Side-chain replacements in a nanobody against a YwqK family antitoxin

The target, a Flavobacteriales YwqK family antitoxin or possibly one domain of it: MSIFSYNSNHKIITALLVVGWAVFHFVGNKDAERTFENGQVRSRGGTLNAKNHGLWIWYHTNGTKKMQGRFENGKRQGVWTSWNSKGIKILECTYIDDRLEGEYITWDNSGERQKTVVYKNDKEIH

The starting binder, a nanobody (VHH) of 120 residues: QVQLVESGGGLVQAGGSLRLSCAASGSTISTYNMGWYRQAPGKQREVVATSTSDGSTNYADSVKGRFTISRDNDKNTVDLQMNNLKPEDTADYYCRAQPFHMPDGDFEYWGQGTQVTVSS

Predicted complex (target, then binder):
């Protein structure tokens, strides 16, 4: 899997002029872009006090959205959505303080609803 | 974000047993895929055992029948019971956490590792 690609963050940060621009515009926050080896954007999002914070977006190698959701104090918060590389929604769920709450919905790669599981405080309740 | 601290490593003679423990903090592990990995000197890090959030477990062929991964969501721990240890099990052992359904490689969290040395 992609363990080794994750370990290159310092080179990405030092090579991107966007890092300097982002720091200038987000006083007290640090925004970062991570890229695939070919330079295409892999993910975008910010941090506050060294914890993920705000809207985060991940991309497939073809540039379409892969996943999106918000963090507060490093914890997932609100609706989180994933799409396949054809732009079809395949996952939707809700977190409260990094715990699953409510419907956890999956669709297959053609967009047909596959499964719904209901969670309360991170526990499946059916 | 989750922080992981491994413990239980040490020196043991071949045929012996060790139990490694990974304590997680900052978040619950109930919706995380957890795993134990190891890295011997001069080799790449390899998977040893995984415990996915749905309760499934998987093991590397080299440790099947000897190692058991167990998860305790109440204590927020993931343990690796290692029996019948062999010198080739000598490595640094790492706990890994990845949120279920997140892109692999973007939100993986690692502990600092614990050293296991098996003497012959």
């Amino acid at each position: 899997m992609s363990i080794f690609s994750y370990n290159s963050n310092h080179k990405i940060i030092t090579a991107l002029l966007v890092v300097g621009w982002a720091v200038f515009h987000f006083v007290g926050n640090k925004d970062a872009e991570r890229t695939f080896e070919n330079g295409q954007v892999r993910s975008r999002g910010g941090t506050l006090n060294a914890k993920n914070h705000g809207l985060w977006i991940w991309y497939h190698t073809n540039g379409t959205k892969k996943m999106q959701g918000r963090f507060e104090n490093g914890k997932r918060q609100g609706v989180w959505t994933s799409w396949n590389s054809k732009g079809i929604k395949i996952l939707e769920c809700t977190y409260i303080d990094d715990r699953l709450e409510g419907e956890y919905i999956t669709w297959d790669n053609s967009g047909e609803r596959q499964k719904t599981v209901v969670y309360k405080n991170d526990k499946e309740i059916h | 974000q989750v922080q992981l601290v491994e413990s239980g490593g040490g020196l043991v003679q071949a045929g012996g047993s060790l139990r490694l423990s990974c304590a997680a903090s900052g978040s619950t592990i109930s919706t995380y895929n957890m795993g134990w990995y190891r890295q011997a000197p001069g080799k790449q890090r390899e998977v040893v055992a995984t415990s996915t959030s749905d309760g499934s477990t998987n093991y590397a062929d080299s440790v099947k029948g000897r190692f058991t991964i167990s998860r305790d969501n109440d204590k927020n721990t993931v343990d690796l019971q290692m029996n019948n240890l062999k010198p080739e099990d000598t490595a640094d052992y790492y706990c890994r956490a990845q949120p279920f359904h997140m892109p692999d490689g973007d939100f993986e969290y690692w502990g600092q590792g614990t050293q296991v040395t098996v003497s012959s």

The site spans target strands, which contribute residues such as Arg34, Arg42, Trp58, Trp80 and Tyr104, and loops, which contribute Lys75, Arg76, Asp98 and Asp122, among others. The nanobody approaches mainly through its CDR1 and CDR3 loops. Numbering runs sequentially along each chain, without an antibody numbering scheme.

All structures and binding outcomes here come from computation, not measurement. Each trial makes a replacement in the baseline, the best design up to that point.

Trial 1. What happens when F100I exchanges an aromatic ring in the binder's CDR3 for a branched aliphatic side chain? Prediction: the variant outperforms the starting design in silico and becomes the baseline. Phe100 rests against the target's Tyr104, whereas Ile100 gives up that contact and hydrogen-bonds to the target's Arg76 through its backbone. Elsewhere, binder Gln1 gains a hydrogen bond to the backbone of target Ala50, and binder Thr28 meets target Asp98. The smaller residue may let the loop settle differently.

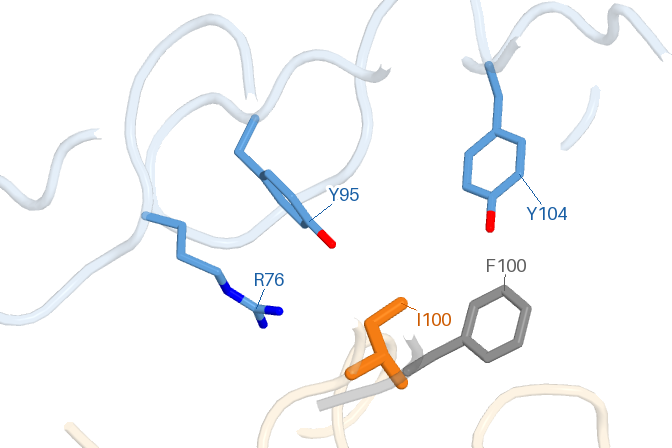
F100I near target Arg76, Tyr95 and Tyr104, with the old side chain gray, the new one orange and target residues blue. Only one of the repeated predictions is pictured each time, with dashes for its possible hydrogen bonds; the text goes by what most predictions agree on, which may be fewer bonds.

Trial 2. How does the binder respond to S30E, which puts an acid in CDR1? Prediction: it scores far below the baseline. Ser30 sits against the target's Asp122 and hydrogen-bonds to it. With Glu30, no reliable binding arrangement emerges, so there are no new contacts to inspect. A plausible cause is that a longer, negative side chain crowds and repels the aspartate. Ser30 stays.

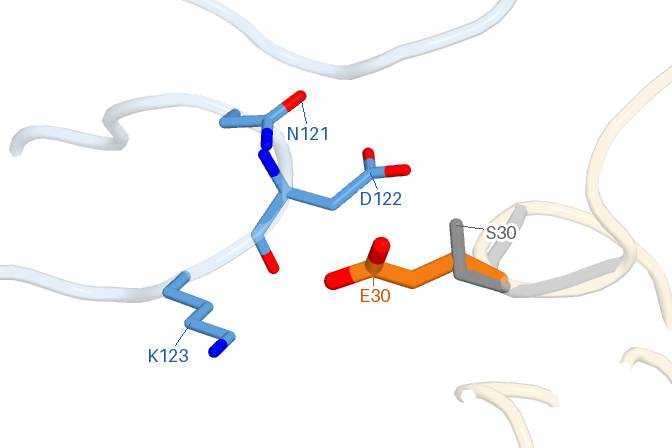
S30E laid onto the earlier pose, beside target Asn121, Asp122 and Lys123.

Trial 3. What does G26P do by stiffening the start of CDR1? Prediction: the variant underperforms in silico, and Gly26 is kept. Glycine and proline both only graze the target's Lys75, so the local contact explains little. However, the binder loses the contacts of Gln1 with target Ala50 and of Thr28 with target Asp98. Proline restricts backbone angles and has no amide hydrogen, which may shift its neighbours.

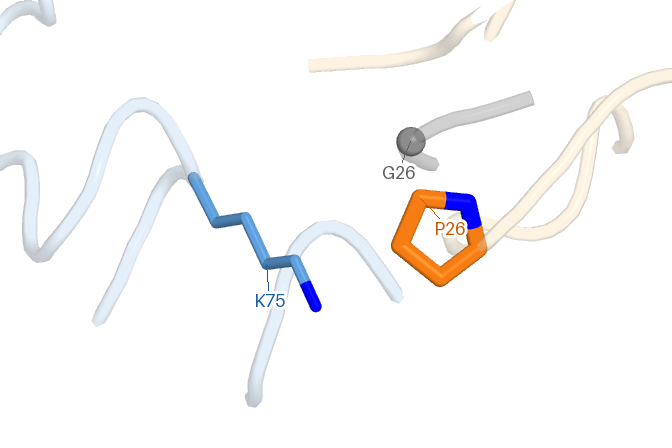
G26P beside target Lys75.

Trial 4. Next door, what follows from S27Y, which puts the hydroxyl on a large ring? Prediction: it is expected to diminish binding and is set aside. Ser27 hydrogen-bonds to the target's Asp98. Tyr27 lies against Asp98 and Lys75 but does not make that bond. The backbone hydrogen bond between binder Gln1 and target Gly74 also disappears, as does the Thr28 contact. Added surface apparently does not repay the loss of well-placed polar interactions.

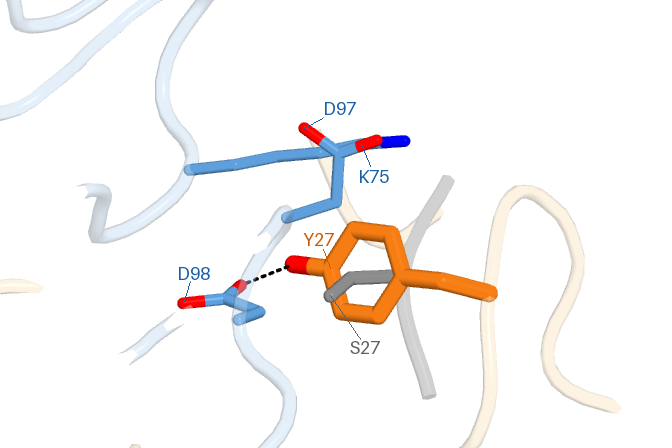
S27Y with target Lys75, Asp97 and Asp98.

Trial 5. And how does S27R fare, with a positive charge at the same position? Prediction: it falls far below the baseline, leaving Ser27 in place. The serine's bond to target Asp98 might suggest room for a salt bridge, yet the variant cannot be placed on the target with confidence. Taken with tyrosine, this points to a position suited to a short side chain. The target's nearby Lys75 and Arg76 may also repel arginine.

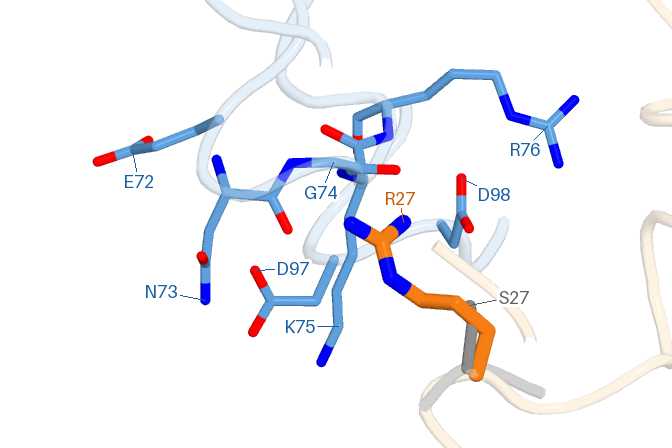
S27R laid onto the earlier pose, near target Lys75, Arg76, Asp97 and Asp98.

Trial 6. What is the effect of P99N, which trades a CDR3 proline for a small amide? Prediction: it greatly underperforms the baseline in silico and is dropped. Pro99 only brushes the target's Arg76, yet the Asn99 variant has no dependable pose. So faint a contact hardly accounts for the loss. Proline may instead hold CDR3 in the shape its other residues need.

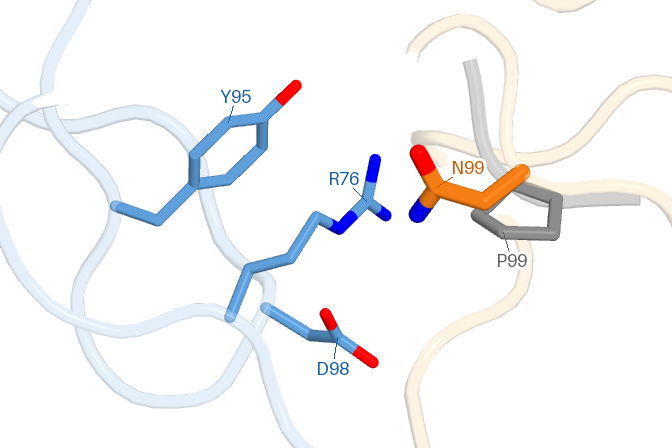
P99N laid onto the earlier pose, with target Arg76, Tyr95 and Asp98.

Trial 7. Where does D106L lead, turning a CDR3 acid into a hydrocarbon of similar size? Prediction: the variant scores below the baseline and is not retained. Asp106 forms salt bridges with the target's Arg34 and Arg42 and a hydrogen bond with Trp58. Leu106 can make neither kind of interaction and scarcely reaches Arg34 and Trp58. Binder Asp104 picks up a salt bridge to Arg42, but this seems insufficient to offset a nonpolar group among polar partners.

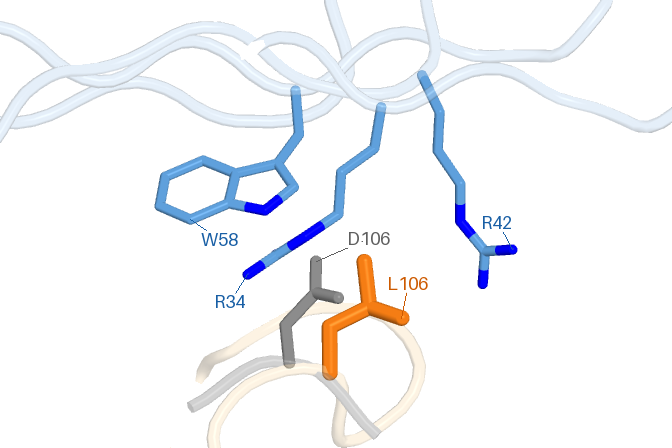
D106L facing target Arg34, Arg42 and Trp58.

Trial 8. What comes of M102I, an exchange of one hydrophobic residue for another in CDR3? Prediction: it is expected to boost binding, and Ile102 joins Ile100 in the baseline. Met102 nestles against the target's Trp58, Phe71, Arg76 and Trp80. Isoleucine keeps the aromatic partners and releases Arg76, while the backbone of binder Gly26 gains a hydrogen bond to target Lys75. Being less flexible than methionine, isoleucine may occupy this aromatic patch at a smaller cost in lost motion.

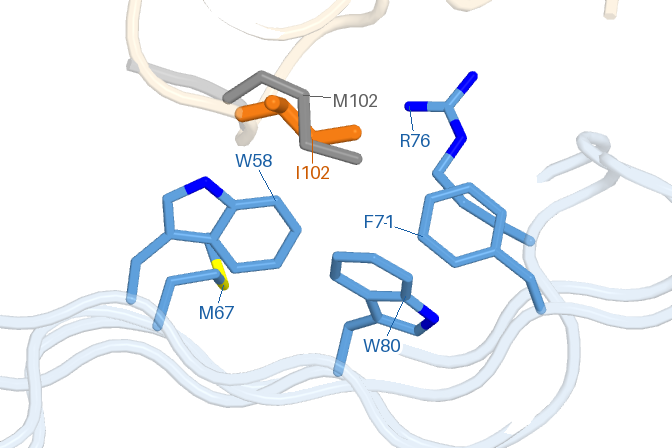
M102I among target Trp58, Met67, Phe71, Arg76 and Trp80.

Trial 9. What if I102T keeps the branching but makes that side chain smaller and more polar? Prediction: it underperforms the new baseline in silico, so Ile102 remains. Threonine still touches the target's Trp80 but loses Trp58 and Phe71, although binder Gln1 gains contact with target Gly74. Branching alone is evidently not enough. The aromatic patch seems to need hydrophobic bulk, and it offers the hydroxyl no apparent partner.

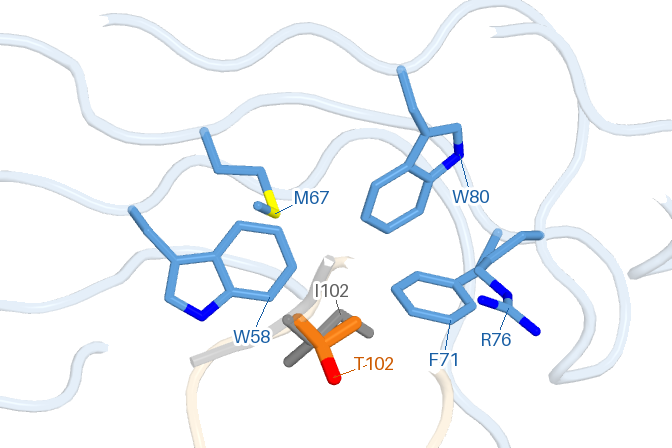
I102T with target Trp58, Met67, Phe71, Arg76 and Trp80.

Trial 10. Back in CDR1, what does Y32D bring by swapping a ring for a short acid? Prediction: a score far below the baseline, and the replacement is discarded. Tyr32 leans on the target's Asp98 and hydrogen-bonds to it, while the Asp32 variant yields no trustworthy complex. Losing the ring, losing the bond and bringing like charges together could all contribute, and this trial cannot separate them.

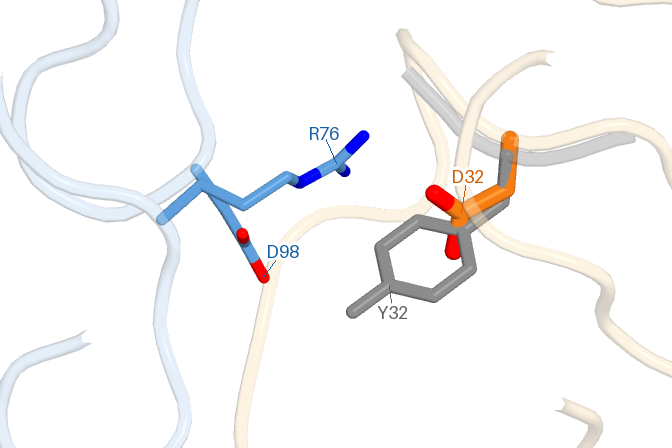
Y32D laid onto the earlier pose, next to target Arg76 and Asp98.

Trial 11. How does D106Q compare, with a longer, neutral amide in place of the CDR3 acid? Prediction: it outperforms the baseline in silico and is carried forward. The salt bridges to target Arg34 and Arg42 go, but Gln106 lies along Arg34 and hydrogen-bonds to Arg34, Ser43 and Trp58. Binder Gln1, Pro103 and Asp104 gain contacts with target Gly74, Met67 and Arg42, respectively, while Ile102 loses target Phe71. Considering leucine too, this position seems to value reach and hydrogen bonding over charge.

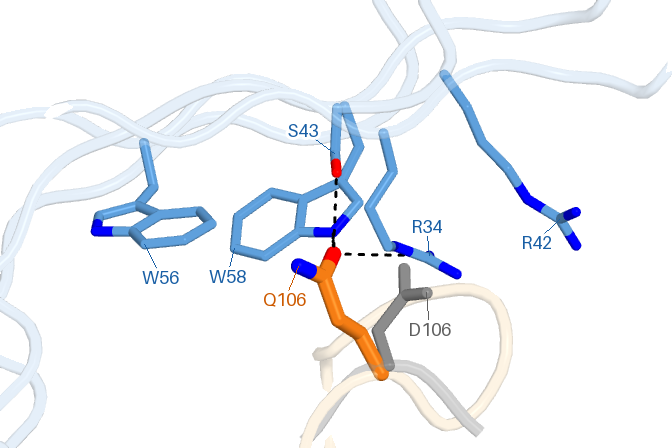
D106Q amid target Arg34, Arg42, Ser43, Trp56 and Trp58.

Trial 12. What happens when Q106G removes that side chain altogether? Prediction: binding is expected to diminish, and the baseline keeps Gln106. Glycine has no lasting contact with the target, so the hydrogen bonds to Arg34, Ser43 and Trp58 vanish. Binder Asp104 also loses its salt bridge to target Lys66, though Ile102 regains Phe71. This suggests that glutamine contributes through its own interactions, beyond simply removing a charge.

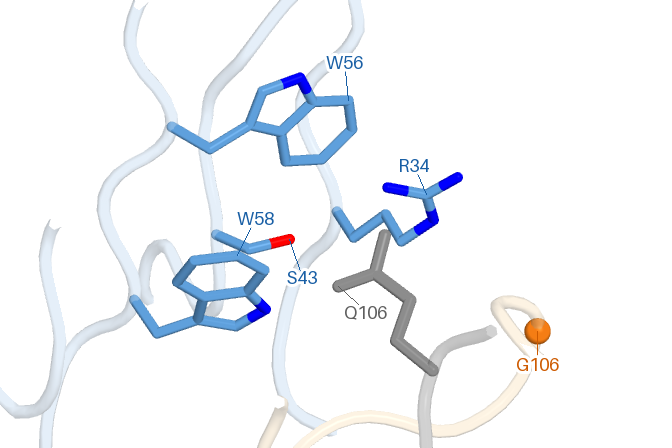
Q106G with target Arg34, Ser43, Trp56 and Trp58.

Trial 13. How does Y32A do, trimming the CDR1 tyrosine to a methyl group? Prediction: it scores far below the baseline and goes no further. Alanine cannot supply the tyrosine's hydrogen bond to target Asp98, and no convincing pose is found. Since alanine is neutral, repulsion is not needed to explain a large loss at this position. The ring, its hydroxyl or both probably matter.

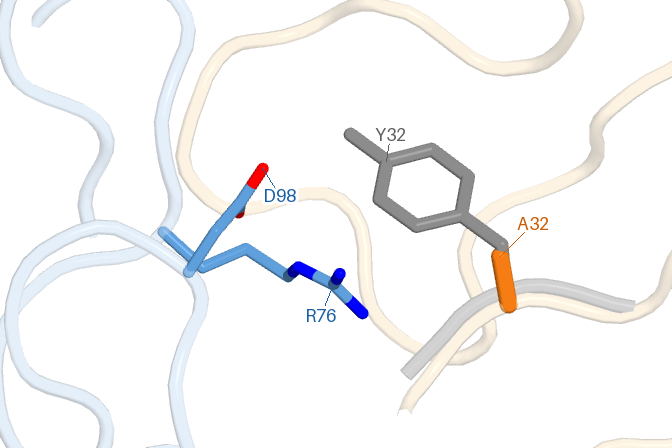
Y32A laid onto the earlier pose, near target Arg76 and Asp98.

Trial 14. What results from D104W, which puts a bulky indole in place of a CDR3 acid? Prediction: it scores about level with the baseline, which keeps Asp104. Aspartate forms salt bridges with the target's Arg34, Arg42 and Lys66. Tryptophan instead rests against Phe36, Arg42 and Lys66, and binder Gln106 loses its hydrogen bond to Arg34. Aromatic rings can sit favorably against arginine and lysine, so packing may roughly compensate for the lost charge pairing.

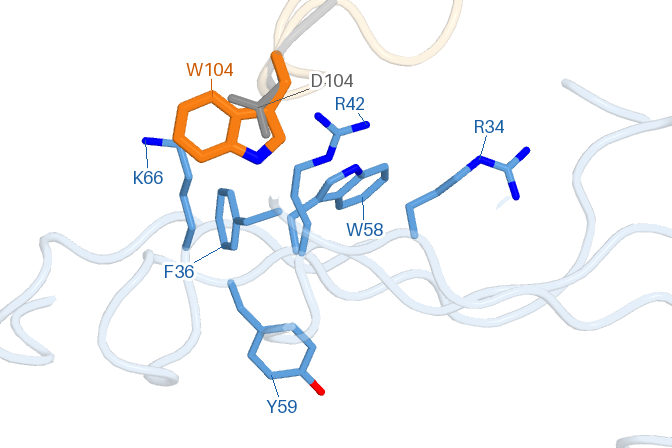
D104W near target Arg34, Phe36, Arg42 and Lys66.

Trial 15. What does P99Q do, offering a longer amide at the CDR3 proline? Prediction: the variant underperforms by a wide margin in silico, and Pro99 stays. Gln99 actually engages the target more than proline does, pressing against Arg76 and hydrogen-bonding to Asp98, while binder Gln106 loses its bond to target Ser43. These contacts do not explain the size of the drop. As with asparagine, the likelier cause is the loss of proline's backbone constraint.

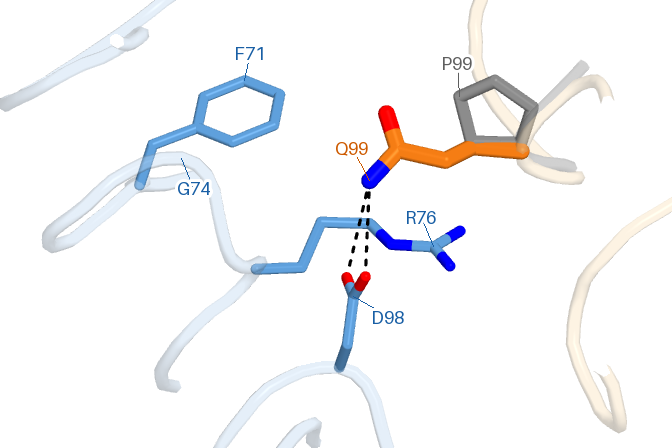
P99Q with target Phe71, Gly74, Arg76 and Asp98.

Trial 16. What follows when H101S shrinks a CDR3 imidazole to a small hydroxyl side chain? Prediction: it is expected to diminish binding sharply, so His101 is retained. Histidine fits against the target's Met67, Leu91 and Tyr104 and hydrogen-bonds to Tyr95 and Tyr104. Serine preserves only the Met67 contact and the Tyr95 bond. Binder Gln1 also loses packing against target Gly74, and Asp104 loses its Arg42 packing and Lys66 salt bridge. Histidine's mix of ring surface and polar atoms appears well matched to this partly hydrophobic spot.

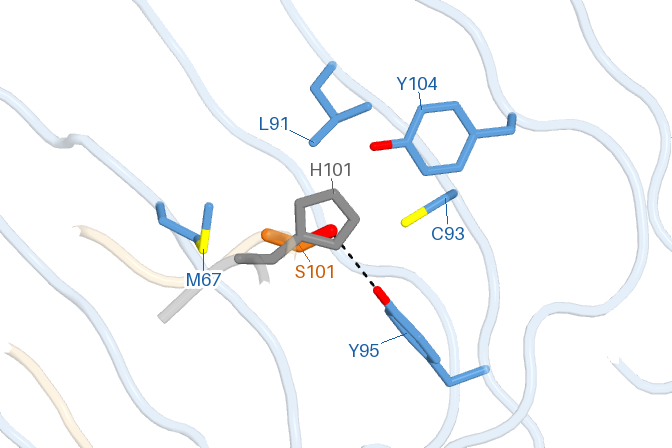
H101S among target Met67, Leu91, Cys93, Tyr95 and Tyr104.

Trial 17. How does Y32H fare, with a smaller ring at the CDR1 tyrosine? Prediction: it roughly matches the baseline in silico, and Tyr32 remains. His32 only skims the target's Arg76 and Asp98, without the hydrogen bond to Asp98. Binder Thr28 gains contact with Asp98, while Gly26 loses its bond to target Lys75. Set beside alanine and aspartate, this suggests that a ring matters more here than the hydroxyl's bond, perhaps because it supports the loops.

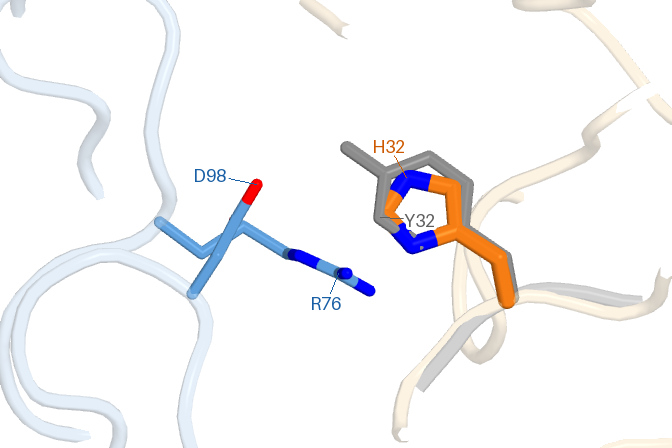
Y32H beside target Arg76 and Asp98.

The best design overall carries F100I+M102I+D106Q. It scores far above the starting nanobody, and its interface is predicted with confidence.

Its sequence: QVQLVESGGGLVQAGGSLRLSCAASGSTISTYNMGWYRQAPGKQREVVATSTSDGSTNYADSVKGRFTISRDNDKNTVDLQMNNLKPEDTADYYCRAQPIHIPDGQFEYWGQGTQVTVSS

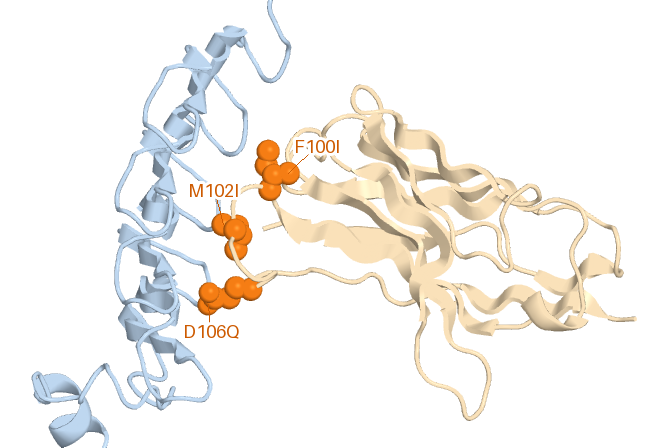
The final complex, with the target pale blue, the binder pale orange and the side chains that differ from the start as orange spheres.

What does this target want from a binder? In CDR3, the predictions favor a compact hydrophobic residue, Ile102, against the target's tryptophans, where binder Pro103 and Phe107 also pack, though neither is varied here. They favor isoleucine over phenylalanine at binder position 100, a polar ring at 101 and proline at 99. At 106 they prefer a neutral amide that reaches target Arg34, Ser43 and Trp58. Position 104 accepts either an acid or an indole against the basic patch.

In CDR1, the predictions favor glycine at 26, small serines at 27 and 30 facing target Asp98 and Asp122, and a ring at 32. They argue against proline at 26, bulk at 27, acids at 30 or 32, amides at 99, leucine at 106, and shrinking 32, 101, 102 or 106 to a small residue. Throughout, extra contacts alone do not ensure better predicted binding, and residues that scarcely meet the target may still be needed to shape the loops.